The target is an HPt domain-containing protein from Arthrobacter, possibly just one domain of the full protein.

Target sequence: MPGADAAHRFAATYTRMLPARVERINQALDDGDDHQAMDAVLSLKISSAMVGALQMEQHCARLEDALARTDRTGAAAAGEDVTRHQAELEKVLRVPGNKLLPVQALDKEGCSTPNKTGTLESNQTH

Its site is mostly helical. Phe10, Met17, Leu42, Ile46 and Met50 offer hydrophobic surface, while Arg9, Arg16, Arg21, Arg24 and Asp39 supply charge. The binder is a nanobody, numbered sequentially along its chain.

Starting binder: QVQLQESGGGLVQAGGSLRLSCAASGSTISGDIVGWYRQAPGKQREFVAISQDGSPYYAGSVKGRFTISRDNAKNTVYLQMNSLEPEDTAVYYCNVANEYGDYWGQGTQVTVSA

The two are predicted to dock like this:
């Protein structure tokens, strides 16, 4: 039972780094640099899974798949979803009591999660 | 800017162990998200382990067998791999992520023979 402190620090760091990570993805997409975009999105996808930001993980997975297939339209659409969901996550995280849960609390069978509140602020269910 | 150099790969028998190292230079990695990924021939790069502040998370296929750790004094990330199986054969990549970028090493080959 390590660590509510560790889980809080991971979630806090995830939240702090999120704008810069999304910007790196967007810049790589704008530059047409698929290698850099793939590296950045894989890193965000795994961090999102770890904090239980499951819809962000899903958007990142779609972007990863589109880049692997050289699907430019799909990559642009998924990149926009990442950016939109970032804004929703930041809003949710500023409300007291709306914290992400660590993945170890979410690695059981379900797709249902207590922290889907980040996706409830979106009118897009992907 | 962070530069990463992996080492410790090689050929090992199934059931054996290896310890990978990833020496970081250019900036301290204390507080950064560190991780290990791998890529087998013909497959996409996949997640192995990630850690921040000593809070590790592992892919299901390696949980209980692999341990990620960090020595901040040496600015180095480690992956201890025990009970290796042929399916662990891959190039292993170190990753560090922070506000300035996502940094990757060149990879080190791990080959597990039956």
């Amino acid at each position: 039972m390590p660590g509510a402190d560790a889980a809080h620090r991971f979630a806090a760091t995830y939240t702090r780094m999120l704008p810069a990570r999304v910007e790196r993805i967007n810049q790589a997409l704008d530059d047409g640099d698929d290698h850099q975009a793939m590296d950045a999105v894989l890193s965000l996808k795994i961090s999102s899974a770890m904090v239980g930001a499951l819809q962000m993980e899903q958007h990142c997975a779609r972007l990863e798949d589109a880049l692997a297939r050289t699907d430019r339209t799909g990559a642009a659409a998924a990149g926009e979803d990442v950016t939109r969901h970032q804004a929703e996550l930041e809003k949710v995280l500023r409300v007291p009591g709306n914290k992400l849960l660590p993945v170890q609390a979410l690695d059981k069978e379900g797709c249902s999660t207590p922290n889907k509140t980040g996706t409830l602020e979106s009118n897009q269910t992907h | 800017q962070v530069q990463l150099q992996e080492s410790g790969g090689g050929l090992v028998q199934a059931g054996g162990s290896l310890r990978l190292s990833c020496a970081a230079s250019g900036s301290t990695i204390s507080g950064d998200i560190v991780g290990w990924y791998r890529q087998a021939p013909g497959k996409q790069r996949e997640f192995v382990a990630i850690s921040q502040d000593g809070s590790p998370y592992y892919a299901g296929s390696v949980k209980g067998r692999f341990t990620i750790s960090r020595d901040n004094a040496k600015n180095t990330v480690y992956l201890q791999m025990n009970s290796l199986e042929p399916e662990d054969t891959a190039v292993y990549y170190c990753n560090v992520a922070n506000e300035y970028g996502d940094y990757w090493g060149q990879g080190t080959q791990v080959t597990v023979s039956a």

Every structure here, and every gain or loss in binding, is a computational estimate rather than a measurement. Each trial mutates the running best binder, initially the starting design.

Should Asn95 to Phe, in CDR3, make the binder bind worse than the running best?

Prediction: Yes, far worse. Asn95 only grazes target Ser43, and with Phe the binder finds no reliable placement. So faint a contact explains little, though the ring may lack room.

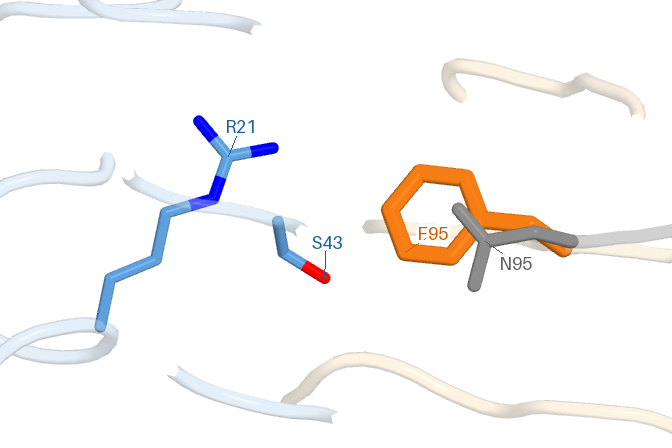
Asn95 to Phe near target Arg21 and Ser43, with the old side chain gray, the new one orange and target residues blue. Only one of the repeated predictions is pictured each time, with dashes for its possible hydrogen bonds; the description keeps to bonds found in a majority of the models.

Do Ala97 to Met, Tyr100 to Gly and Gly101 to Val together raise, lower or preserve binding?

Prediction: They lower it sharply. All three original CDR3 residues touch lightly, Ala97 at target Met17, Arg21 and Ser43, the others at target Arg24. The variant has no convincing pose, perhaps because the loop is reshaped, but no single mutation can be blamed.

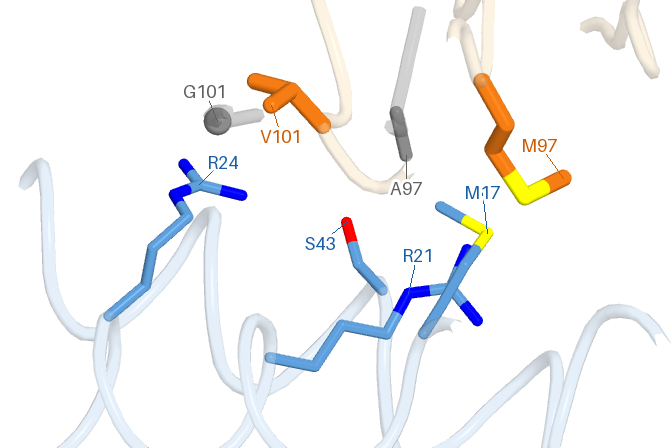
Ala97 to Met and Gly101 to Val, with target Met17, Arg21, Arg24 and Ser43.

Does Ser55 to Lys, in CDR2, affect binding?

Prediction: It seems to, as binding weakens greatly. Ser55 brushes target Ala6 and Met50, whereas Lys leaves the complex uncertain. A positive charge probably suits these nonpolar neighbors poorly.

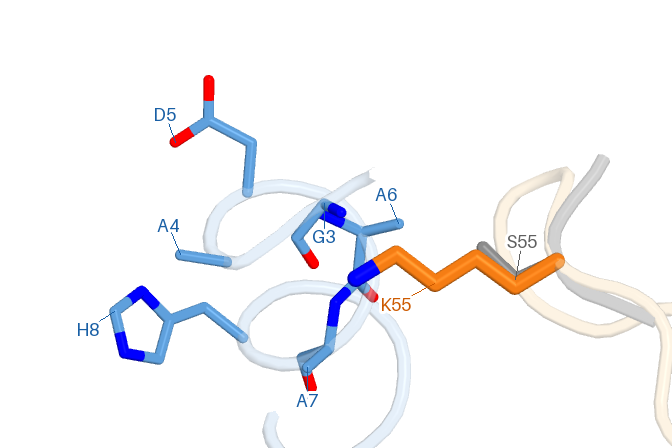
Ser55 to Lys, laid onto the earlier pose beside target Gly3 through His8.

Where does a variant with Ile50 to Val, Asn95 to Met and Asn98 to Tyr land relative to the running best?

Prediction: Far below it. Ile50 in CDR2 rests against target Ile46, Asn95 skims target Ser43, and Asn98 in CDR3 has a backbone hydrogen bond with target Arg24. No dependable pose survives, and either reduced packing or added CDR3 bulk could be responsible.

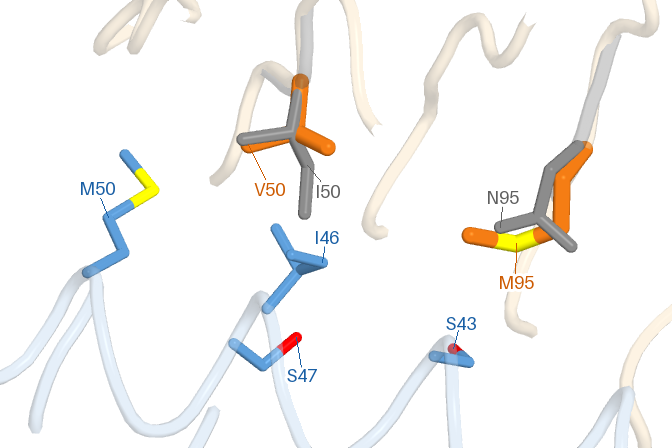
Ile50 to Val and Asn95 to Met, laid onto the earlier pose with target Ser43, Ile46, Ser47 and Met50.

After Asp102 to Thr, in CDR3, does the binder attach better?

Prediction: No, much less well. Asp102 forms salt bridges with target Arg21 and Arg24 and a hydrogen bond with target Ser43. The Thr variant cannot be placed with confidence, suggesting that a hydroxyl is a poor substitute for a carboxylate beside these arginines.

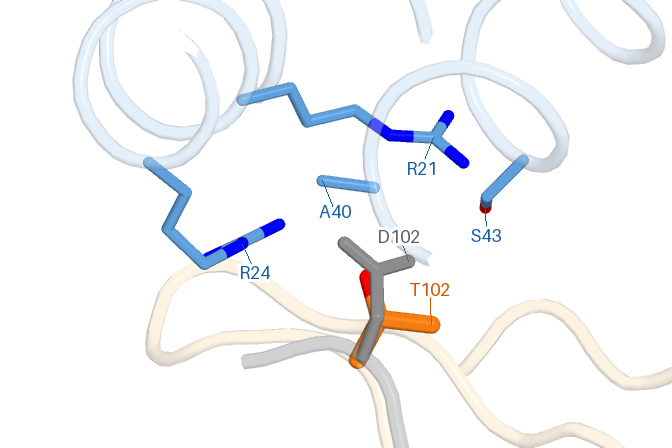
Asp102 to Thr, laid onto the earlier pose with target Arg21, Arg24, Ala40 and Ser43.

Does Pro56 to Thr, in CDR2, help or harm binding?

Prediction: It helps, and joins the running best. Neither residue contacts the target steadily, so the effect is presumably indirect, perhaps from freeing the backbone of proline's ring. Binder Asp53 gives up its salt bridge to target Arg9 and replaces binder Gln52 in hydrogen bonding to target Thr13. Binder Lys63 gains a salt bridge to target Asp107.

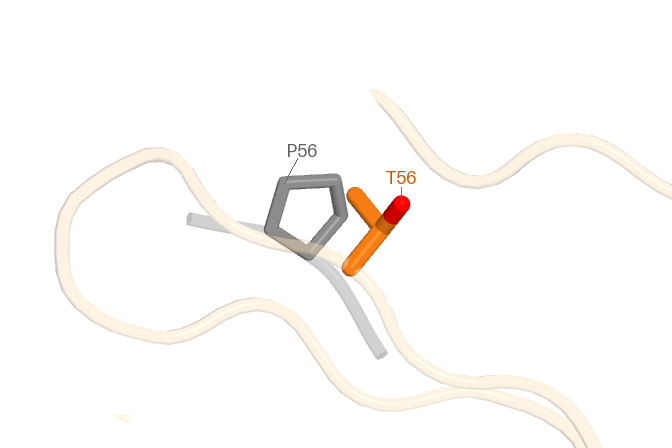
Pro56 to Thr, with no target residue close enough to draw.

Should the Asp102 to Lys variant bind worse than the running best?

Prediction: Yes, much worse. Asp102 still engages target Arg21, Arg24 and Ser43, and now lies against target Ala40 too. Lys yields no credible complex. Like Thr it removes the negative charge, and it probably adds repulsion.

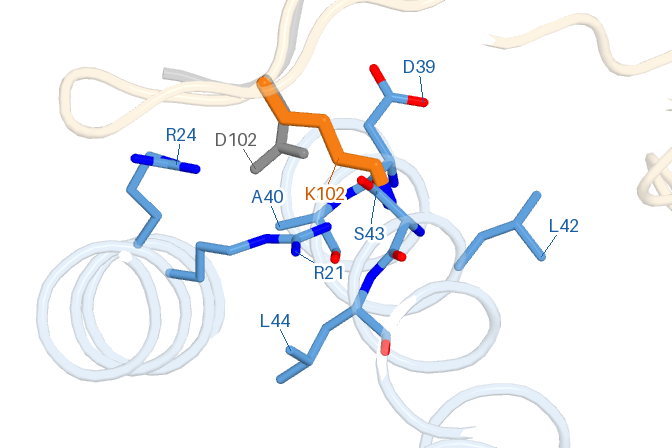
Asp102 to Lys, laid onto the earlier pose near target Arg21, Arg24, Asp39, Ala40 and Ser43.

Does Ile33 to Tyr, in CDR1, raise, lower or preserve binding?

Prediction: It raises it, and is carried forward. Ile33 packs only against target Met17. Tyr keeps that contact, reaches target Phe10, Thr13, Tyr14 and Ser47, and hydrogen bonds to the target backbone at Phe10 and Tyr14. The ring seems to fill space that Ile leaves open, with its hydroxyl as an anchor. Nearby, binder Ile50 trades target Met50 for Phe10, and binder Gln52 takes back the bond to target Thr13.

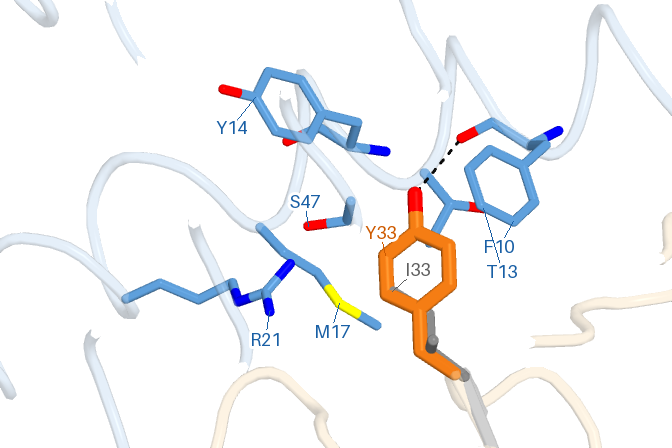
Ile33 to Tyr among target Phe10, Thr13, Tyr14, Met17, Arg21 and Ser47.

Do Ser51 to Ala, Tyr57 to Glu and Glu99 to His affect binding?

Prediction: They seem to weaken it severely. In CDR2, Ser51 hardly meets target Phe10, while Tyr57 covers target Phe10 and Met50. Glu99 in CDR3 pairs with target Arg16 and contacts target Met17 and Arg24. The variant has no settled pose, plausibly because it puts charge on a hydrophobic patch while removing a salt bridge.

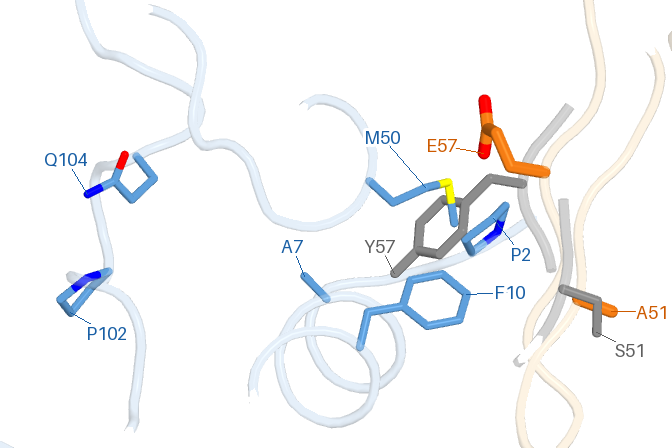
Tyr57 to Glu and Ser51 to Ala near target Ala7, Phe10, Met50 and Gln104.

Where does the combination of Ser55 to Met, Ala97 to Asp and Tyr100 to Glu land?

Prediction: Above the running best, which it replaces. Ser55 by now touches target Phe10 and hydrogen bonds to the target backbone at Ala6 and Ala7. Met exchanges those bonds for packing across target Ala6, Ala7, Phe10 and Gln104. Asp97 turns alanine's faint contacts into packing against target Met17 and salt bridges with target Arg21 and Arg24, although binder Asp102 loses its own bridge to the latter. Glu100, like Tyr, scarcely reaches target Arg24. Both the packing and the charge pairing may contribute, but this trial cannot separate them.

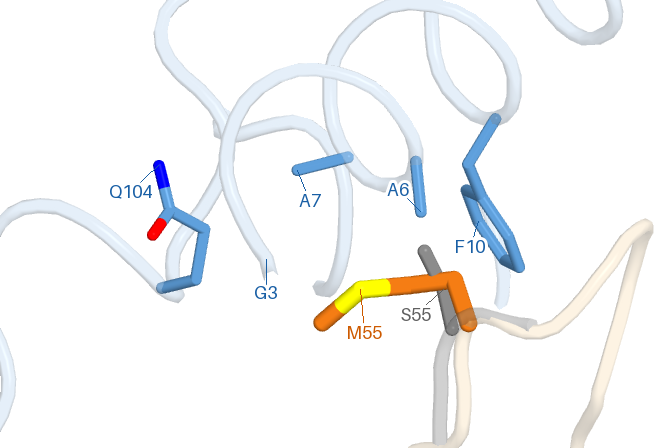
Ser55 to Met with target Gly3, Ala6, Ala7, Phe10 and Gln104.

After Gln52 to Glu, Asn95 to Tyr and Asp102 to Ser, does the binder attach better?

Prediction: No, far less well. Glu52 in CDR2 keeps glutamine's contacts with target Phe10 and Thr13, and Tyr95 stays marginal at target Ser43. Ser102 retains the hydrogen bond to target Ser43 but no longer leans on target Arg24. Binder Tyr33, however, loses its bonds to the target backbone and its packing with target Tyr14, so the damage may be largely indirect.

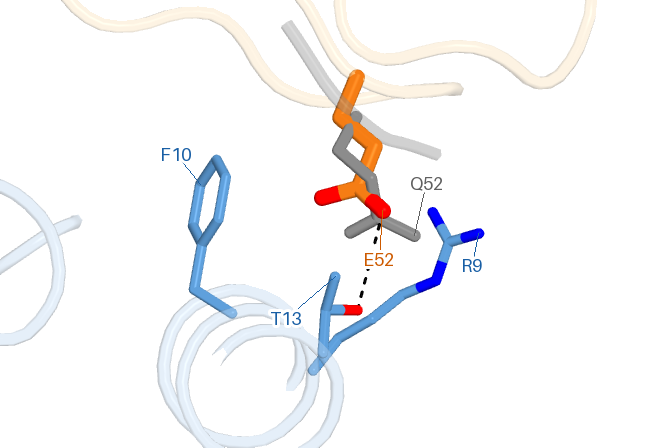
Gln52 to Glu beside target Arg9, Phe10 and Thr13.

Does Tyr33 to Ile help or harm binding?

Prediction: It harms it greatly. Tyrosine's broad network shrinks to packing with target Phe10 alone. Binder Ile50 and Tyr57 also lose target Phe10, and binder Phe47 loses target Met50, suggesting that Tyr33 helps seat its neighbors.

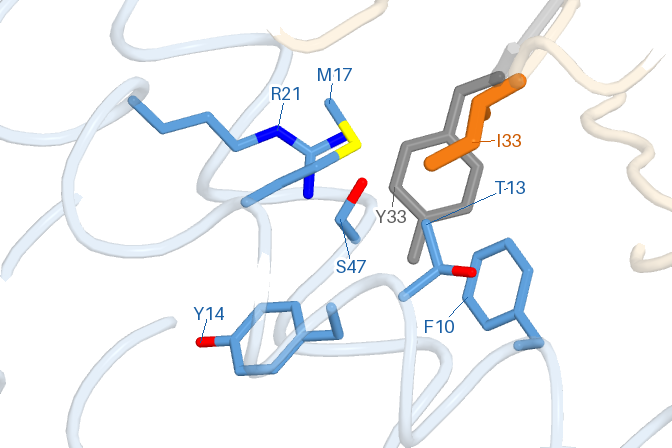
Tyr33 to Ile among target Phe10, Thr13, Tyr14, Met17, Arg21 and Ser47.

Should the Met55 to Gly variant bind worse than the running best?

Prediction: Yes, by a wide margin. Packing across target Ala6, Ala7, Phe10 and Gln104 gives way to glancing contact with target Phe10 and Met50, and the binder shifts. This isolates Met55, whose long, uncharged side chain appears to brace CDR2 against the target.

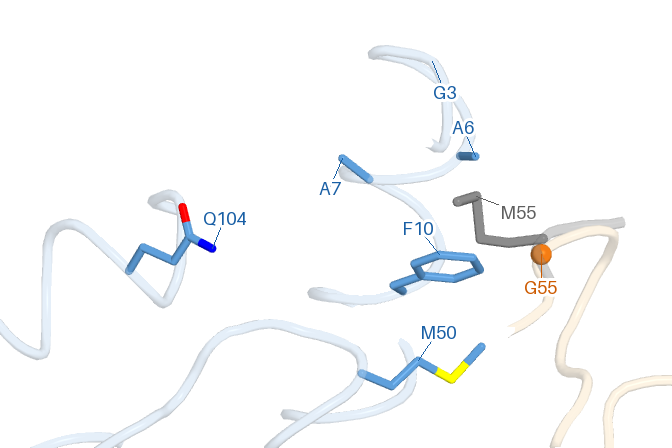
Met55 to Gly near target Ala6, Ala7, Phe10, Met50 and Gln104.

Do Tyr33 to Asp, Ile50 to Arg and Glu99 to Asp raise, lower or preserve binding?

Prediction: They lower it steeply. No trustworthy pose remains. Charges replace both the Tyr33 ring and the Ile50 side chain that meets target Phe10 and Ile46, which is probably costly on hydrophobic surface. The shorter Asp99 might also reach target Arg16 less easily, though the individual effects are unknown.

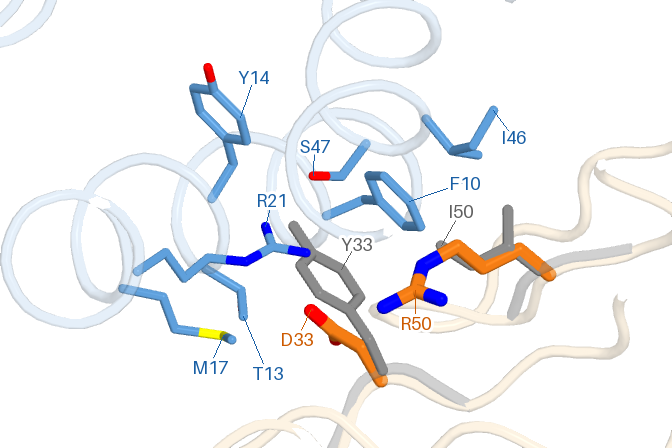
Tyr33 to Asp and Ile50 to Arg, laid onto the earlier pose near target Phe10, Tyr14, Met17 and Ile46.

Do Tyr33 to His, Tyr58 to Leu and Ala59 to His affect binding?

Prediction: Apparently so, with much weaker binding. The pose moves, and His33 merely skirts target Arg21, Ser47 and Met50. CDR2 positions 58 and 59, previously without steady partners, hydrogen bond to the target backbone at Thr119 and Lys116 respectively. These gains do not seem to offset losing tyrosine's reach, although His33 is not tested alone.

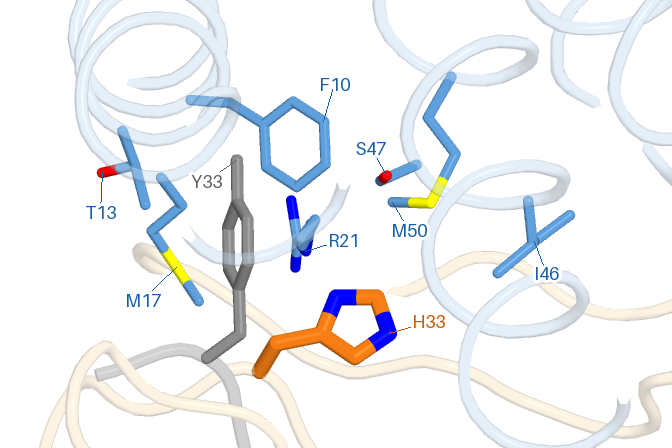
Tyr33 to His near target Phe10, Met17, Arg21, Ser47 and Met50.

Where does Asp53 to Lys, in CDR2, land relative to the running best?

Prediction: Far below it. In the running best, Asp53 again forms a salt bridge with target Arg9. Lys loses it and only brushes target Thr13, while binder Tyr33 loses its bonds to the target backbone. Reversing the charge probably unsettles this part of the interface.

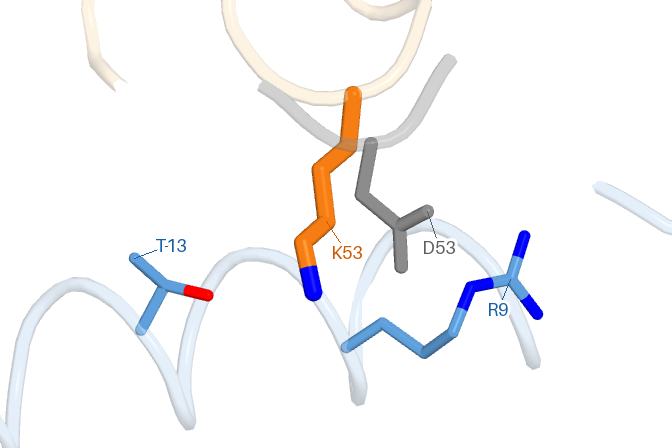
Asp53 to Lys beside target Arg9 and Thr13.

After Asp97 to Ala, Asn98 to Thr and Asp102 to Ser, does the binder attach better?

Prediction: No, much more weakly. The salt bridges from Asp97 to target Arg21 and Arg24 vanish, as do the hydrogen bonds from Asn98 to target Arg24 and from Asp102 to target Ser43. The replacements make only faint contact in a displaced pose. Removing acids that face arginines is a likely cause, but the three mutations act together.

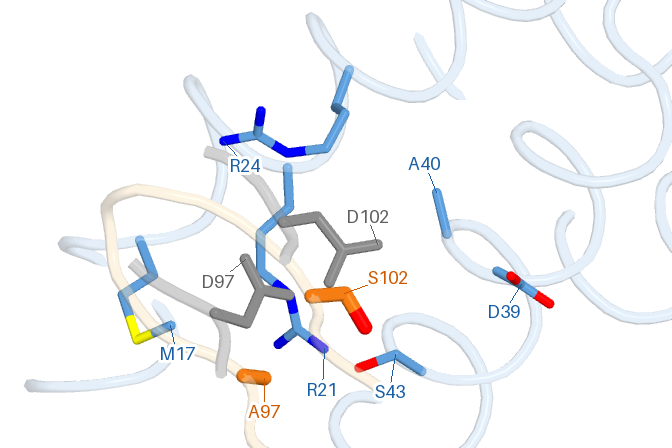
Asp97 to Ala and Asp102 to Ser near target Met17, Arg21, Arg24 and Ser43.

Does Gln52 to Arg help or harm binding?

Prediction: It harms it badly. Arg preserves the packing with target Phe10 and Thr13 and the hydrogen bond to the latter, but brings positive charge close to target Arg16. Repulsion may explain why the pose shifts and binder Tyr33 loses its bonds to the target backbone.

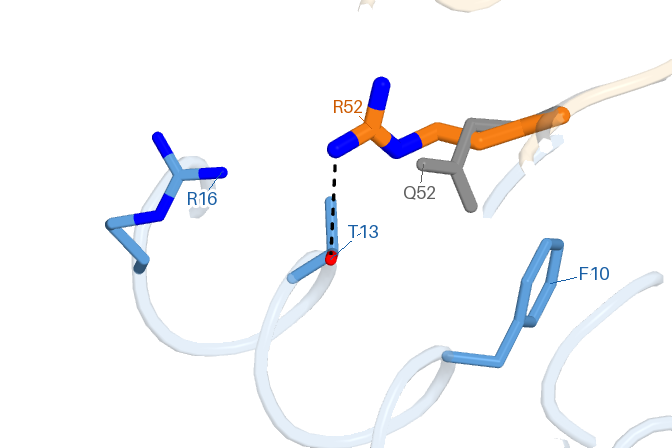
Gln52 to Arg, with the old binder laid onto the new pose beside target Phe10, Thr13 and Arg16.

The best design overall carries Ile33 to Tyr, Ser55 to Met, Pro56 to Thr, Ala97 to Asp and Tyr100 to Glu. It is predicted to bind far better than the start, with a confidently modelled interface.

Final binder: QVQLQESGGGLVQAGGSLRLSCAASGSTISGDYVGWYRQAPGKQREFVAISQDGMTYYAGSVKGRFTISRDNAKNTVYLQMNSLEPEDTAVYYCNVDNEEGDYWGQGTQVTVSA

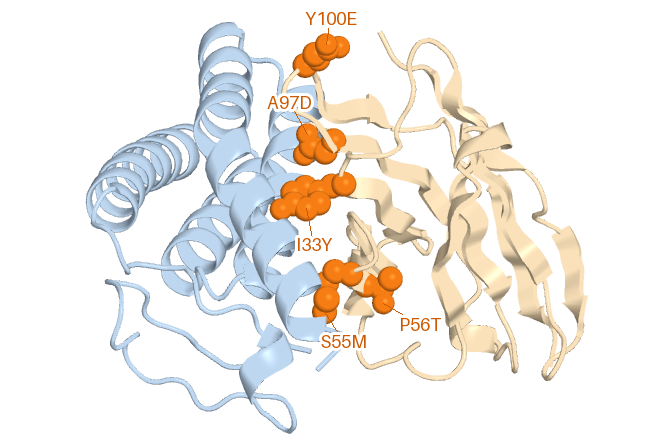
The whole final complex, with the target pale blue, the binder pale orange and side chains that differ from the start as orange spheres.

Against this target, the predictions favor a binder that combines hydrophobic packing with well-placed acids. Tyr33 supplies a ring and a hydroxyl that reaches the target backbone, while Met55 supplies a long nonpolar side chain near target Phe10. Binder Ile50 and Tyr57 extend that packing, and Thr is preferred to Pro at 56. The untested framework residues Tyr37, Arg45, Phe47 and Trp104 cover target Asp39, Leu42, Ile46 and Met50.

The favored acids face the target's arginines: binder Asp53 at Arg9, Glu99 at Arg16, and Asp97 with Asp102 around Arg21 and Arg24. Neutral Gln is the best residue tried at binder position 52. The predictions disfavor positive charge at binder positions 52, 53, 55 and 102, smaller side chains at 33 and 55, added bulk at 95, and loss of the acid at 102.